Designing a minibinder against a cupin type-2 domain

The site considered here, on a cupin type-2 domain-containing protein from the Terrabacteria group, mixes nonpolar side chains with charged groups and exposed backbone. A binder must cover the nonpolar surface without leaving the polar groups stripped of water and short of partners.

The target sequence is: MFVGKGEPTPVEMIPGIFRKTMSTTAGMMLCEMTLRSGTHVPAHSHPHEQIGYVVSGSLRLRIGSEERRLDPGDAYGIPGGVEHEAWAEADTVLVEVFHPQREDYR

The starting design, a helical minibinder of 86 residues, is: DPEVDALSEEQAAEVIREVLPFLKRMGRHDSYALLLFKYVRHEFEGGVSAKEILRGVRRSLRTAPGELRREGMRFVNRLVRERRAR

Modelled complex:
Amino acid sequence: MFVGKGEPTPVEMIPGIFRKTMSTTAGMMLCEMTLRSGTHVPAHSHPHEQIGYVVSGSLRLRIGSEERRLDPGDAYGIPGGVEHEAWAEADTVLVEVFHPQREDYR
Amino acid sequence: DPEVDALSEEQAAEVIREVLPFLKRMGRHDSYALLLFKYVRHEFEGGVSAKEILRGVRRSLRTAPGELRREGMRFVNRLVRERRAR
């Protein structure tokens, strides 16, 4: 199944942070995240493991007790149940994949 | 957002004080609501303009899926309208 970039409806999950659920299979979900500069994703956790890739911008990401600044081309992995928190230091675009799929994001 | 623009900062703060427990209740079974609750609490406690917070909340609820969109928008719109009424 193919999904054009204009087909998914963006959700502004919190002010300035947008999610597009691009593609979903039985076991995986791919999302595009757009974060406006200066936004903060509060600390949270979920059972789904997730991996991500920074397409553009600058993301400061804490995974558990470890924190790093990520630039375009960098990637990250968050095991299920691990608390994470993020800050967009510029207008940022990410691609993220969840396993299993996040039904709340469908 | 003309509806929020018409409110004073204090009126918007009154709305936020009622929005917080609503989002907390919804957040017990809706992950979007929980994340939004944490955002609003953090910004409001941090002294961010209540009108700015409320503008953002309305944008987020408008694009939310399912019950959060319908119930959240109904709840917030009623509060805003009640504060604007004489």

All structures and effects on binding described here come from computational prediction, not measurement.

Initially, the binder's third helix lies across target Ile14, Pro15 and Pro42 and reaches Arg19 and Asp104, while its fourth helix meets target Val11 and Glu12. Each step makes substitutions in the working design, the best binder so far.

Step 1, p.Leu35Ile, is predicted to impair binding. Isoleucine keeps leucine's contacts with target Ile14 and Pro42 and adds His44, but the surrounding hydrogen bonds rearrange. Although new ones form, binder Ser31 loses its bond to target Asp104, and binder Tyr32 loses those to target Arg19 and the Asp104 backbone. Branching close to the main chain may shift how the helix sits. Leucine stays.

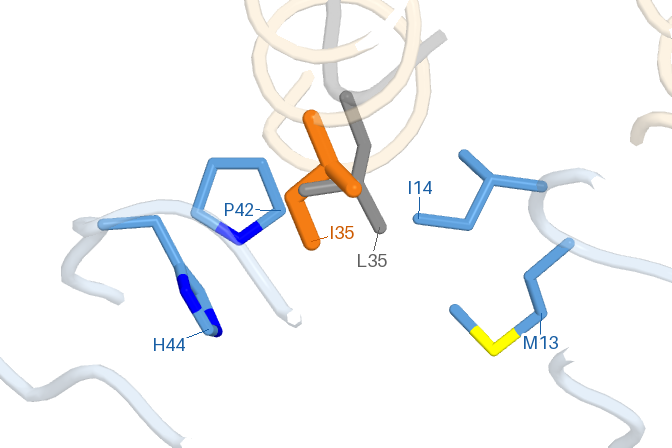
The p.Leu35Ile substitution, with the old side chain gray, the new one orange, and target Met13, Ile14, Pro42 and His44 blue. Here and below, any dashes link polar atoms that lie close in one sampled model; the discussion ignores those that don't recur across predictions.

In step 2, p.Leu36Phe is predicted to impair binding severely. Binder Leu36 rests against target Ile14, whereas the variant cannot be placed reliably on the target. The rigid ring may be too bulky here, though there are no new contacts to confirm this. The substitution is dropped.

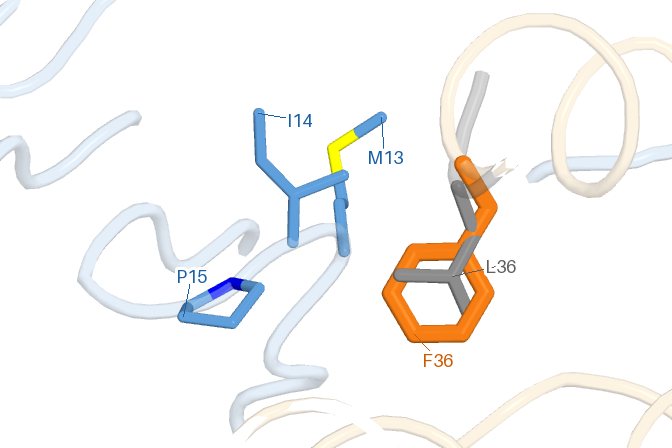
The p.Leu36Phe substitution beside target Met13, Ile14 and Pro15.

Step 3 introduces p.His42Arg, which is predicted to improve binding. The binder's histidine only grazes target His40. Arginine lies against that ring and forms a salt bridge with target Glu85, while binder Leu35 gains contact with target His44. Greater reach and a dependable positive charge probably explain the benefit. Arg42 enters the working design.

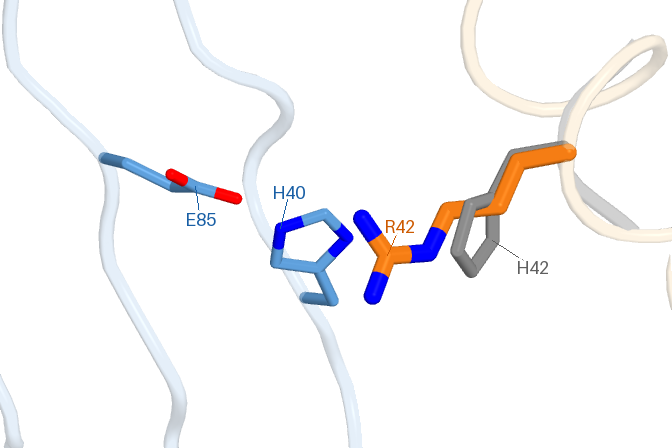
The p.His42Arg substitution with target His40 and Glu85.

Step 4 repeats p.Leu35Ile on this new background, and the prediction is again impaired binding. Isoleucine adds target Ile14 to the Pro42 and His44 contacts that leucine now makes. As before, binder Ser31 exchanges its hydrogen bond to target Asp104 for one to Arg102, which suggests that the cost lies in the surrounding polar contacts. Leucine is retained.

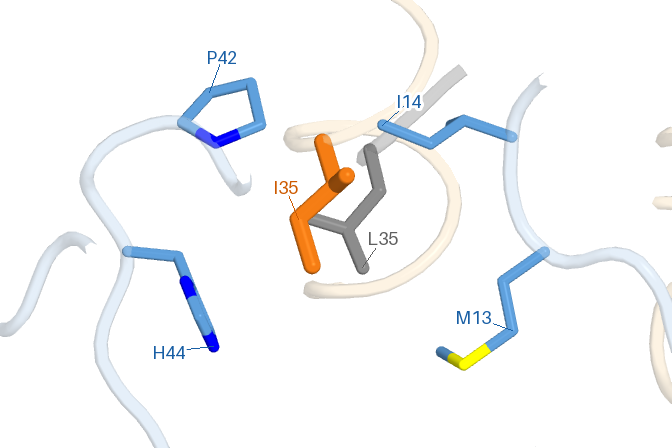
The p.Leu35Ile substitution among target Met13, Ile14, Pro42 and His44.

With p.Ser60Arg, step 5 is predicted to impair binding greatly. Binder Ser60 sits close enough to hydrogen bond to the backbone of target Glu12, and with arginine no dependable bound arrangement emerges. A long, charged side chain probably cannot be accommodated at such close range. The working design is unchanged.

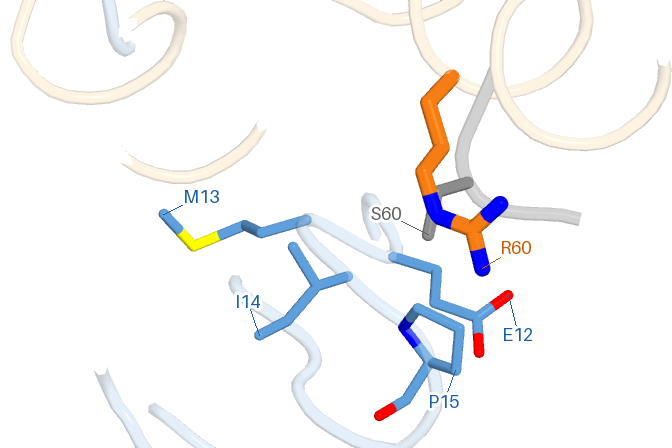
The p.Ser60Arg substitution beside target Glu12 through Pro15.

Step 6 makes p.Thr63Ile, and predicted binding is severely impaired. Binder Thr63 touches target Val11 and hydrogen bonds to the Glu12 backbone. Isoleucine removes the hydroxyl and adds bulk, and either could be responsible, but the modelled complex is too uncertain to say. Threonine stays.

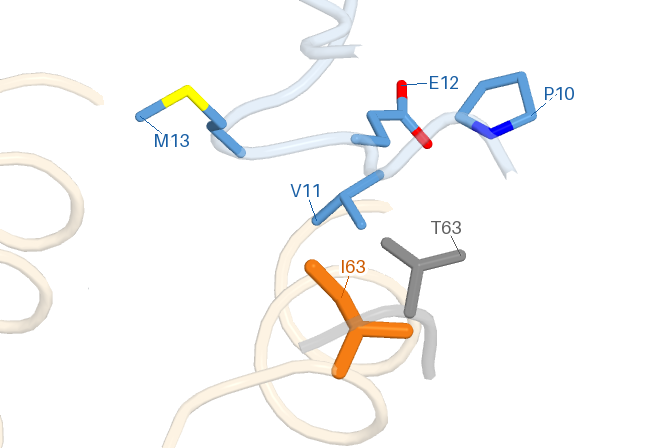
The p.Thr63Ile substitution beside target Pro10 through Met13.

Step 7 combines p.Leu35Phe with p.Tyr39Trp, a pair predicted to impair binding. Binder Phe35 keeps target His44 but trades Pro42 for Met13, while binder Trp39 covers target Ile14 and Pro15 as tyrosine does. Leaving Pro42 may be costly, although the effects of the two larger side chains cannot be separated. Neither is kept.

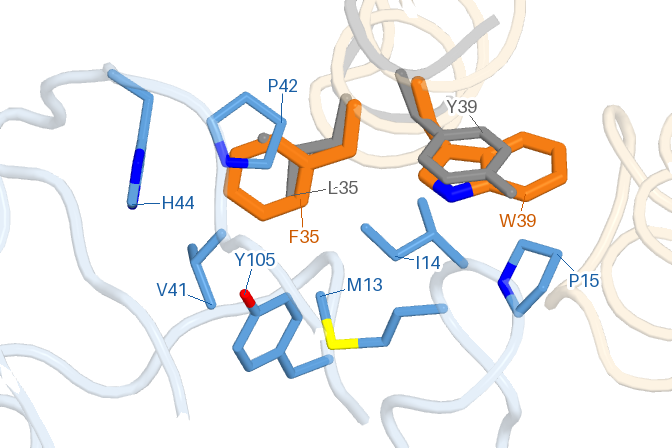
The p.Leu35Phe and p.Tyr39Trp substitutions, with target residues including Met13, Ile14, Pro15, Pro42 and His44.

In step 8, p.Tyr32Phe and p.Arg42Tyr together are predicted to impair binding. Without its hydroxyl, binder residue 32 still touches target Val11 and Met13 but loses Tyr105 and the hydrogen bond to Arg19. Binder Tyr42 lies against target His40 but cannot form the salt bridge to Glu85. Each substitution gives up a polar partner, so either could account for the result, and both are discarded.

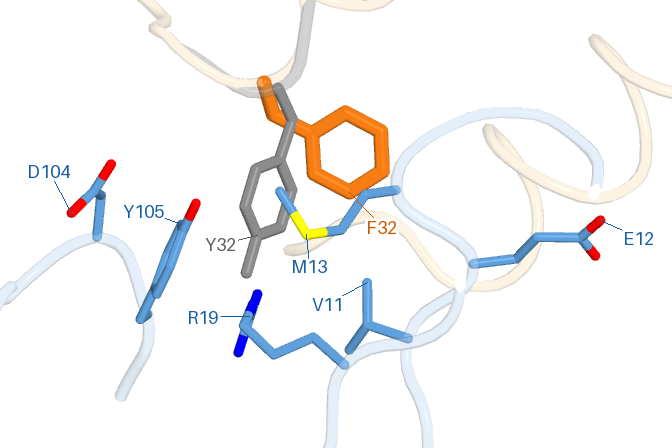
The p.Tyr32Phe substitution, with target residues including Val11, Met13, Arg19 and Tyr105.

Step 9 pairs p.Ser60Val with p.Asn77Gln and is predicted to improve binding. Binder Val60 gives up serine's backbone hydrogen bond but nestles against target Glu12, Met13, Ile14 and Pro15, a largely nonpolar stretch suited to a compact hydrocarbon. Binder residue 77, in the fifth helix, has no lasting target contact before or after. Valine is therefore the likelier cause, though it is not tested alone. Both substitutions are carried forward.

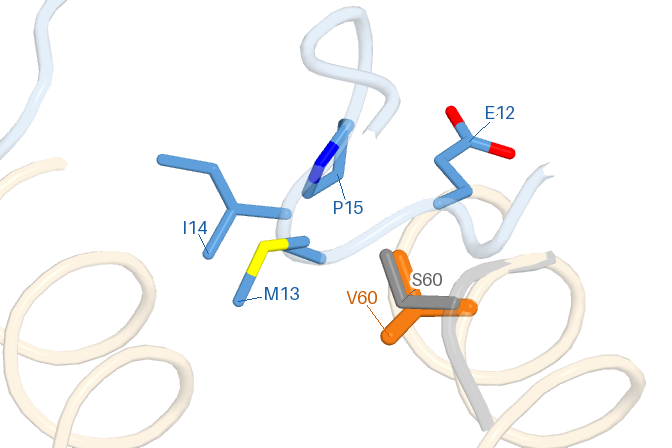
The p.Ser60Val substitution beside target Glu12 through Pro15.

Step 10 brings p.Tyr32Ile and p.Leu36Ile, with a large predicted impairment of binding. Binder Tyr32 has been packing broadly and hydrogen bonding to target Arg19 and the Asp104 backbone, whereas isoleucine merely brushes this surface. Binder residue 36 has only marginal contact in either form. The losses at position 32 seem the more probable cause, and the pair is rejected.

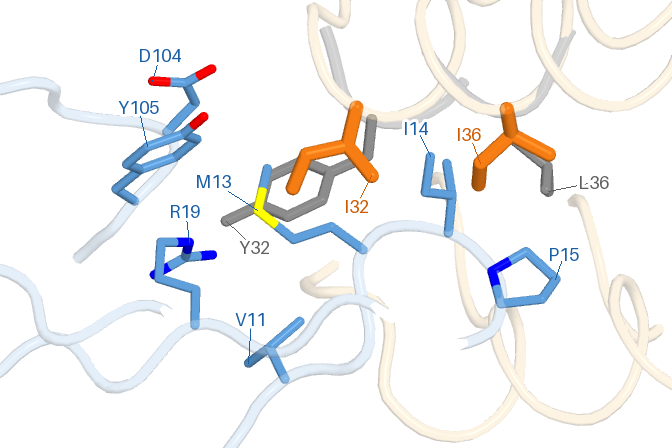
The p.Tyr32Ile and p.Leu36Ile substitutions, with target residues including Met13, Ile14, Arg19 and Asp104.

Step 11, p.Phe75Leu, leaves predicted binding essentially unchanged. Neither side chain at this position in the binder's fifth helix makes persistent contact with the target, which fits the neutral result. The working design keeps phenylalanine.

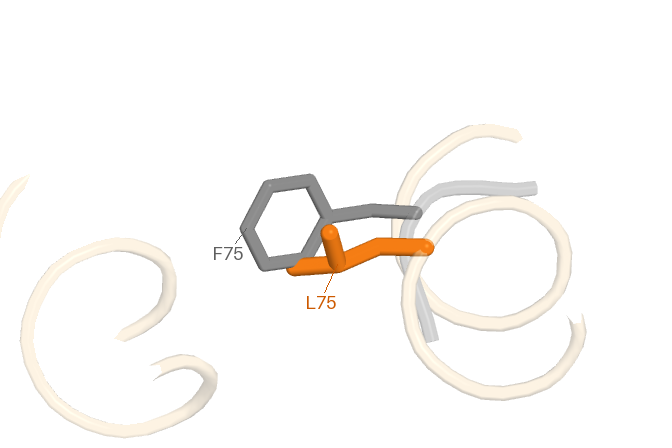
The p.Phe75Leu substitution, with no target residue near enough to be drawn.

In step 12, p.Lys38Tyr and p.Gly56Ser are predicted to impair binding sharply. Binder Tyr38 still touches target Pro42 but lacks lysine's hydrogen bond to the Ala43 backbone. Binder Ser56 presses on target Pro15, which glycine scarcely reaches, and binder Tyr32 loses its hold on target Asp104. Lost hydrogen bonds and crowding near Pro15 are both plausible causes. Neither substitution is adopted.

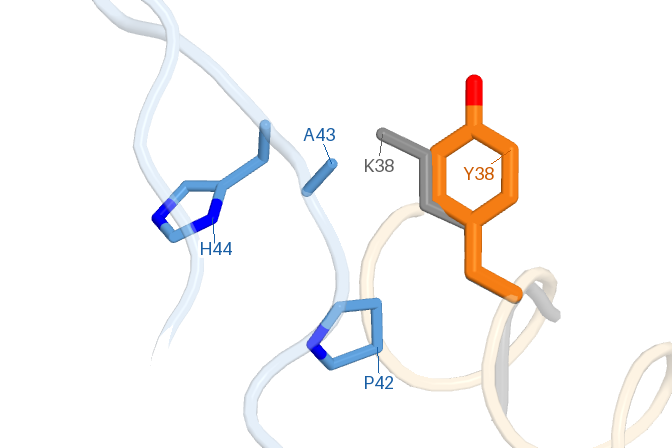
The p.Lys38Tyr substitution with target Pro42, Ala43 and His44.

Step 13 makes p.Tyr32Asp, which is predicted to improve binding. Tyrosine's broad contact with target Val11, Met13, Asp104 and Tyr105 disappears, and its hydrogen bond to target Arg19 gives way to a salt bridge. Binder Ser31 gains a hydrogen bond to target Arg102, and binder Leu35 and Leu36 regain target His44 and Ile14, respectively. Matching the arginine's charge, with these adjustments, is apparently worth more than the ring's packing. Asp32 joins the working design.

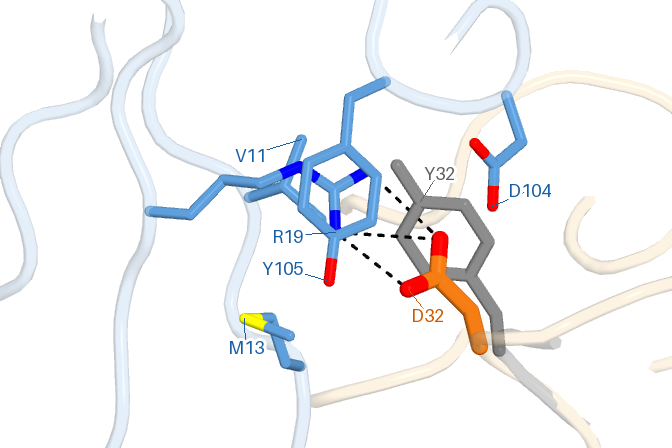
The p.Tyr32Asp substitution among target Val11, Met13, Arg19, Asp104 and Tyr105.

With p.Asp32Trp in step 14, predicted binding is greatly impaired. Tryptophan lies on target Val11 and Met13 and hydrogen bonds to the Met13 backbone, but the salt bridge to Arg19 is gone. So are the hydrogen bonds from binder Ser31 to target Arg102 and from binder Thr63 to the target Glu12 backbone. Like phenylalanine and isoleucine here, tryptophan leaves Arg19 without a polar partner, which may be their common weakness. Aspartate stays.

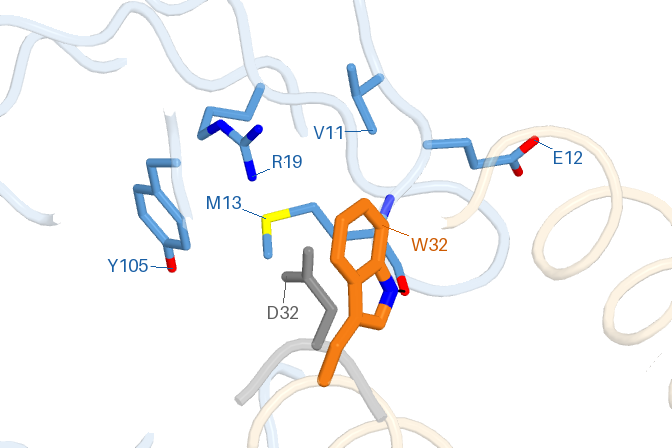
The p.Asp32Trp substitution among target Val11, Glu12, Met13, Arg19 and Tyr105.

Step 15 combines p.Lys38Tyr with p.Thr63Ser and is predicted to impair binding. Binder Ser63 preserves the hydrogen bond to the target Glu12 backbone. Binder Tyr38 adds contact with target His44 but again forfeits the bond to Ala43, and binder Asp30 comes close to the like charge of target Asp104. The lost bond and this repulsion may both contribute, though a cost from serine cannot be excluded. The pair is set aside.

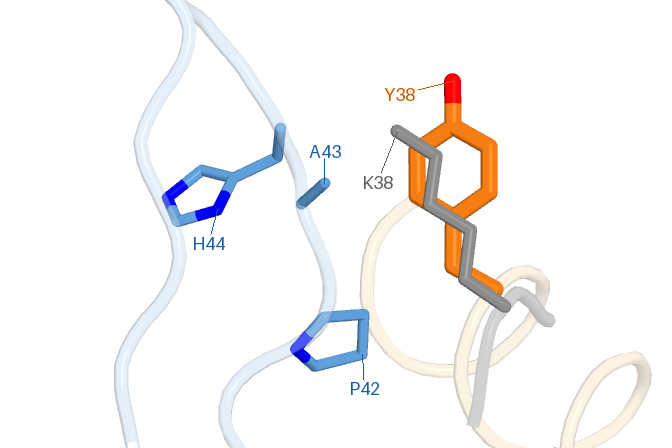
The p.Lys38Tyr substitution beside target Pro42, Ala43 and His44.

In step 16, p.Leu35Ile and p.Ala64Val make little difference to predicted binding. Binder Ile35 meets target Ile14, Pro42 and His44 just as leucine does, and Val64, in a binder loop, only skims target Val11 and Glu12. This time binder Ser31 loses its bond to target Arg102 rather than Asp104. That might explain why isoleucine is tolerated, but the altered background and the valine confound the comparison. Neither is carried forward.

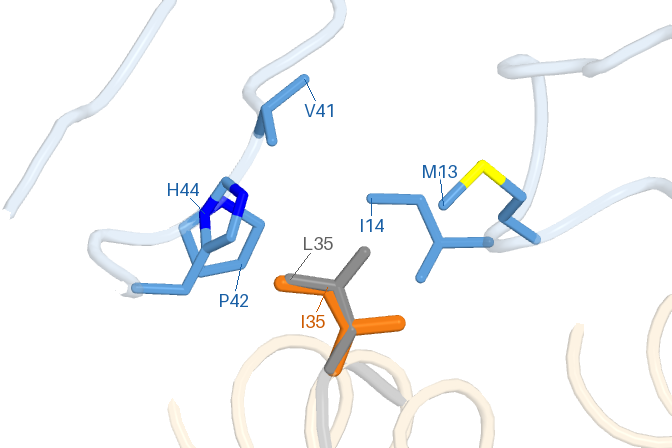
The p.Leu35Ile substitution with target Met13, Ile14, Val41, Pro42 and His44.

Step 17, p.Ala64Ile, is predicted to leave binding about the same. Unlike alanine, isoleucine reaches target Val11 and Met13, but binder Leu36 loses contact with target Ile14. The gain and loss may cancel, and alanine remains.

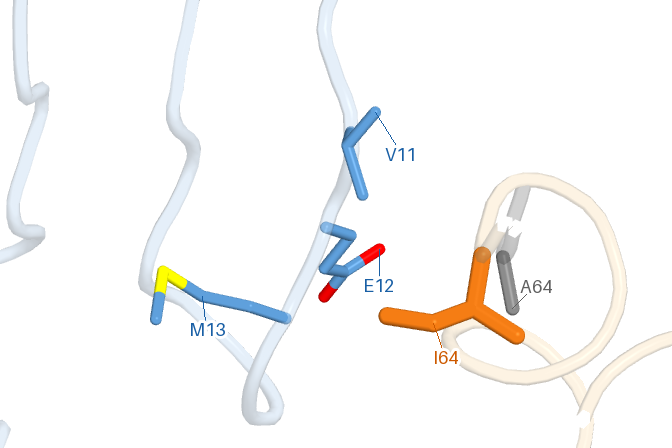
The p.Ala64Ile substitution beside target Val11, Glu12 and Met13.

The best design overall is the one from step 13, carrying p.Tyr32Asp, p.His42Arg, p.Ser60Val and p.Asn77Gln. Its predicted binding is far better than that of the starting design, and its interface is modelled with confidence.

Its sequence is: DPEVDALSEEQAAEVIREVLPFLKRMGRHDSDALLLFKYVRREFEGGVSAKEILRGVRRVLRTAPGELRREGMRFVQRLVRERRAR

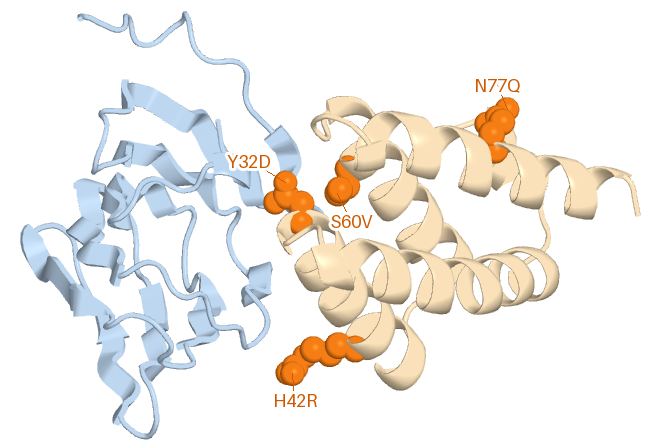
The whole final complex, with the target pale blue, the binder pale orange and the side chains that differ from the start as orange spheres.

Against this target, the predictions favor a nonpolar center of closely fitted side chains. Binder Leu35, Leu36, Tyr39 and a compact Val60 cover the patch around target Ile14, Pro15 and Pro42. Around it, they favor specific polar partners. Binder position 32 does best with an acid facing target Arg19. Position 42 does best with arginine against target His40, although the salt bridge to Glu85 seen on its introduction is absent from the final model. Binder Lys38 and Thr63 supply hydrogen bonds to the target backbone, binder Ser31 bonds to target Arg102 and Asp104, and binder Arg59 pairs with target Glu12.

The predictions disfavor phenylalanine at binder position 36, arginine at 60, isoleucine at 63 and joint enlargement of 35 and 39, and they offer no reward for isoleucine at 35 or extra bulk at 64. At positions 32, 38 and 42, they argue against giving up a polar partner in exchange for a ring or more nonpolar surface.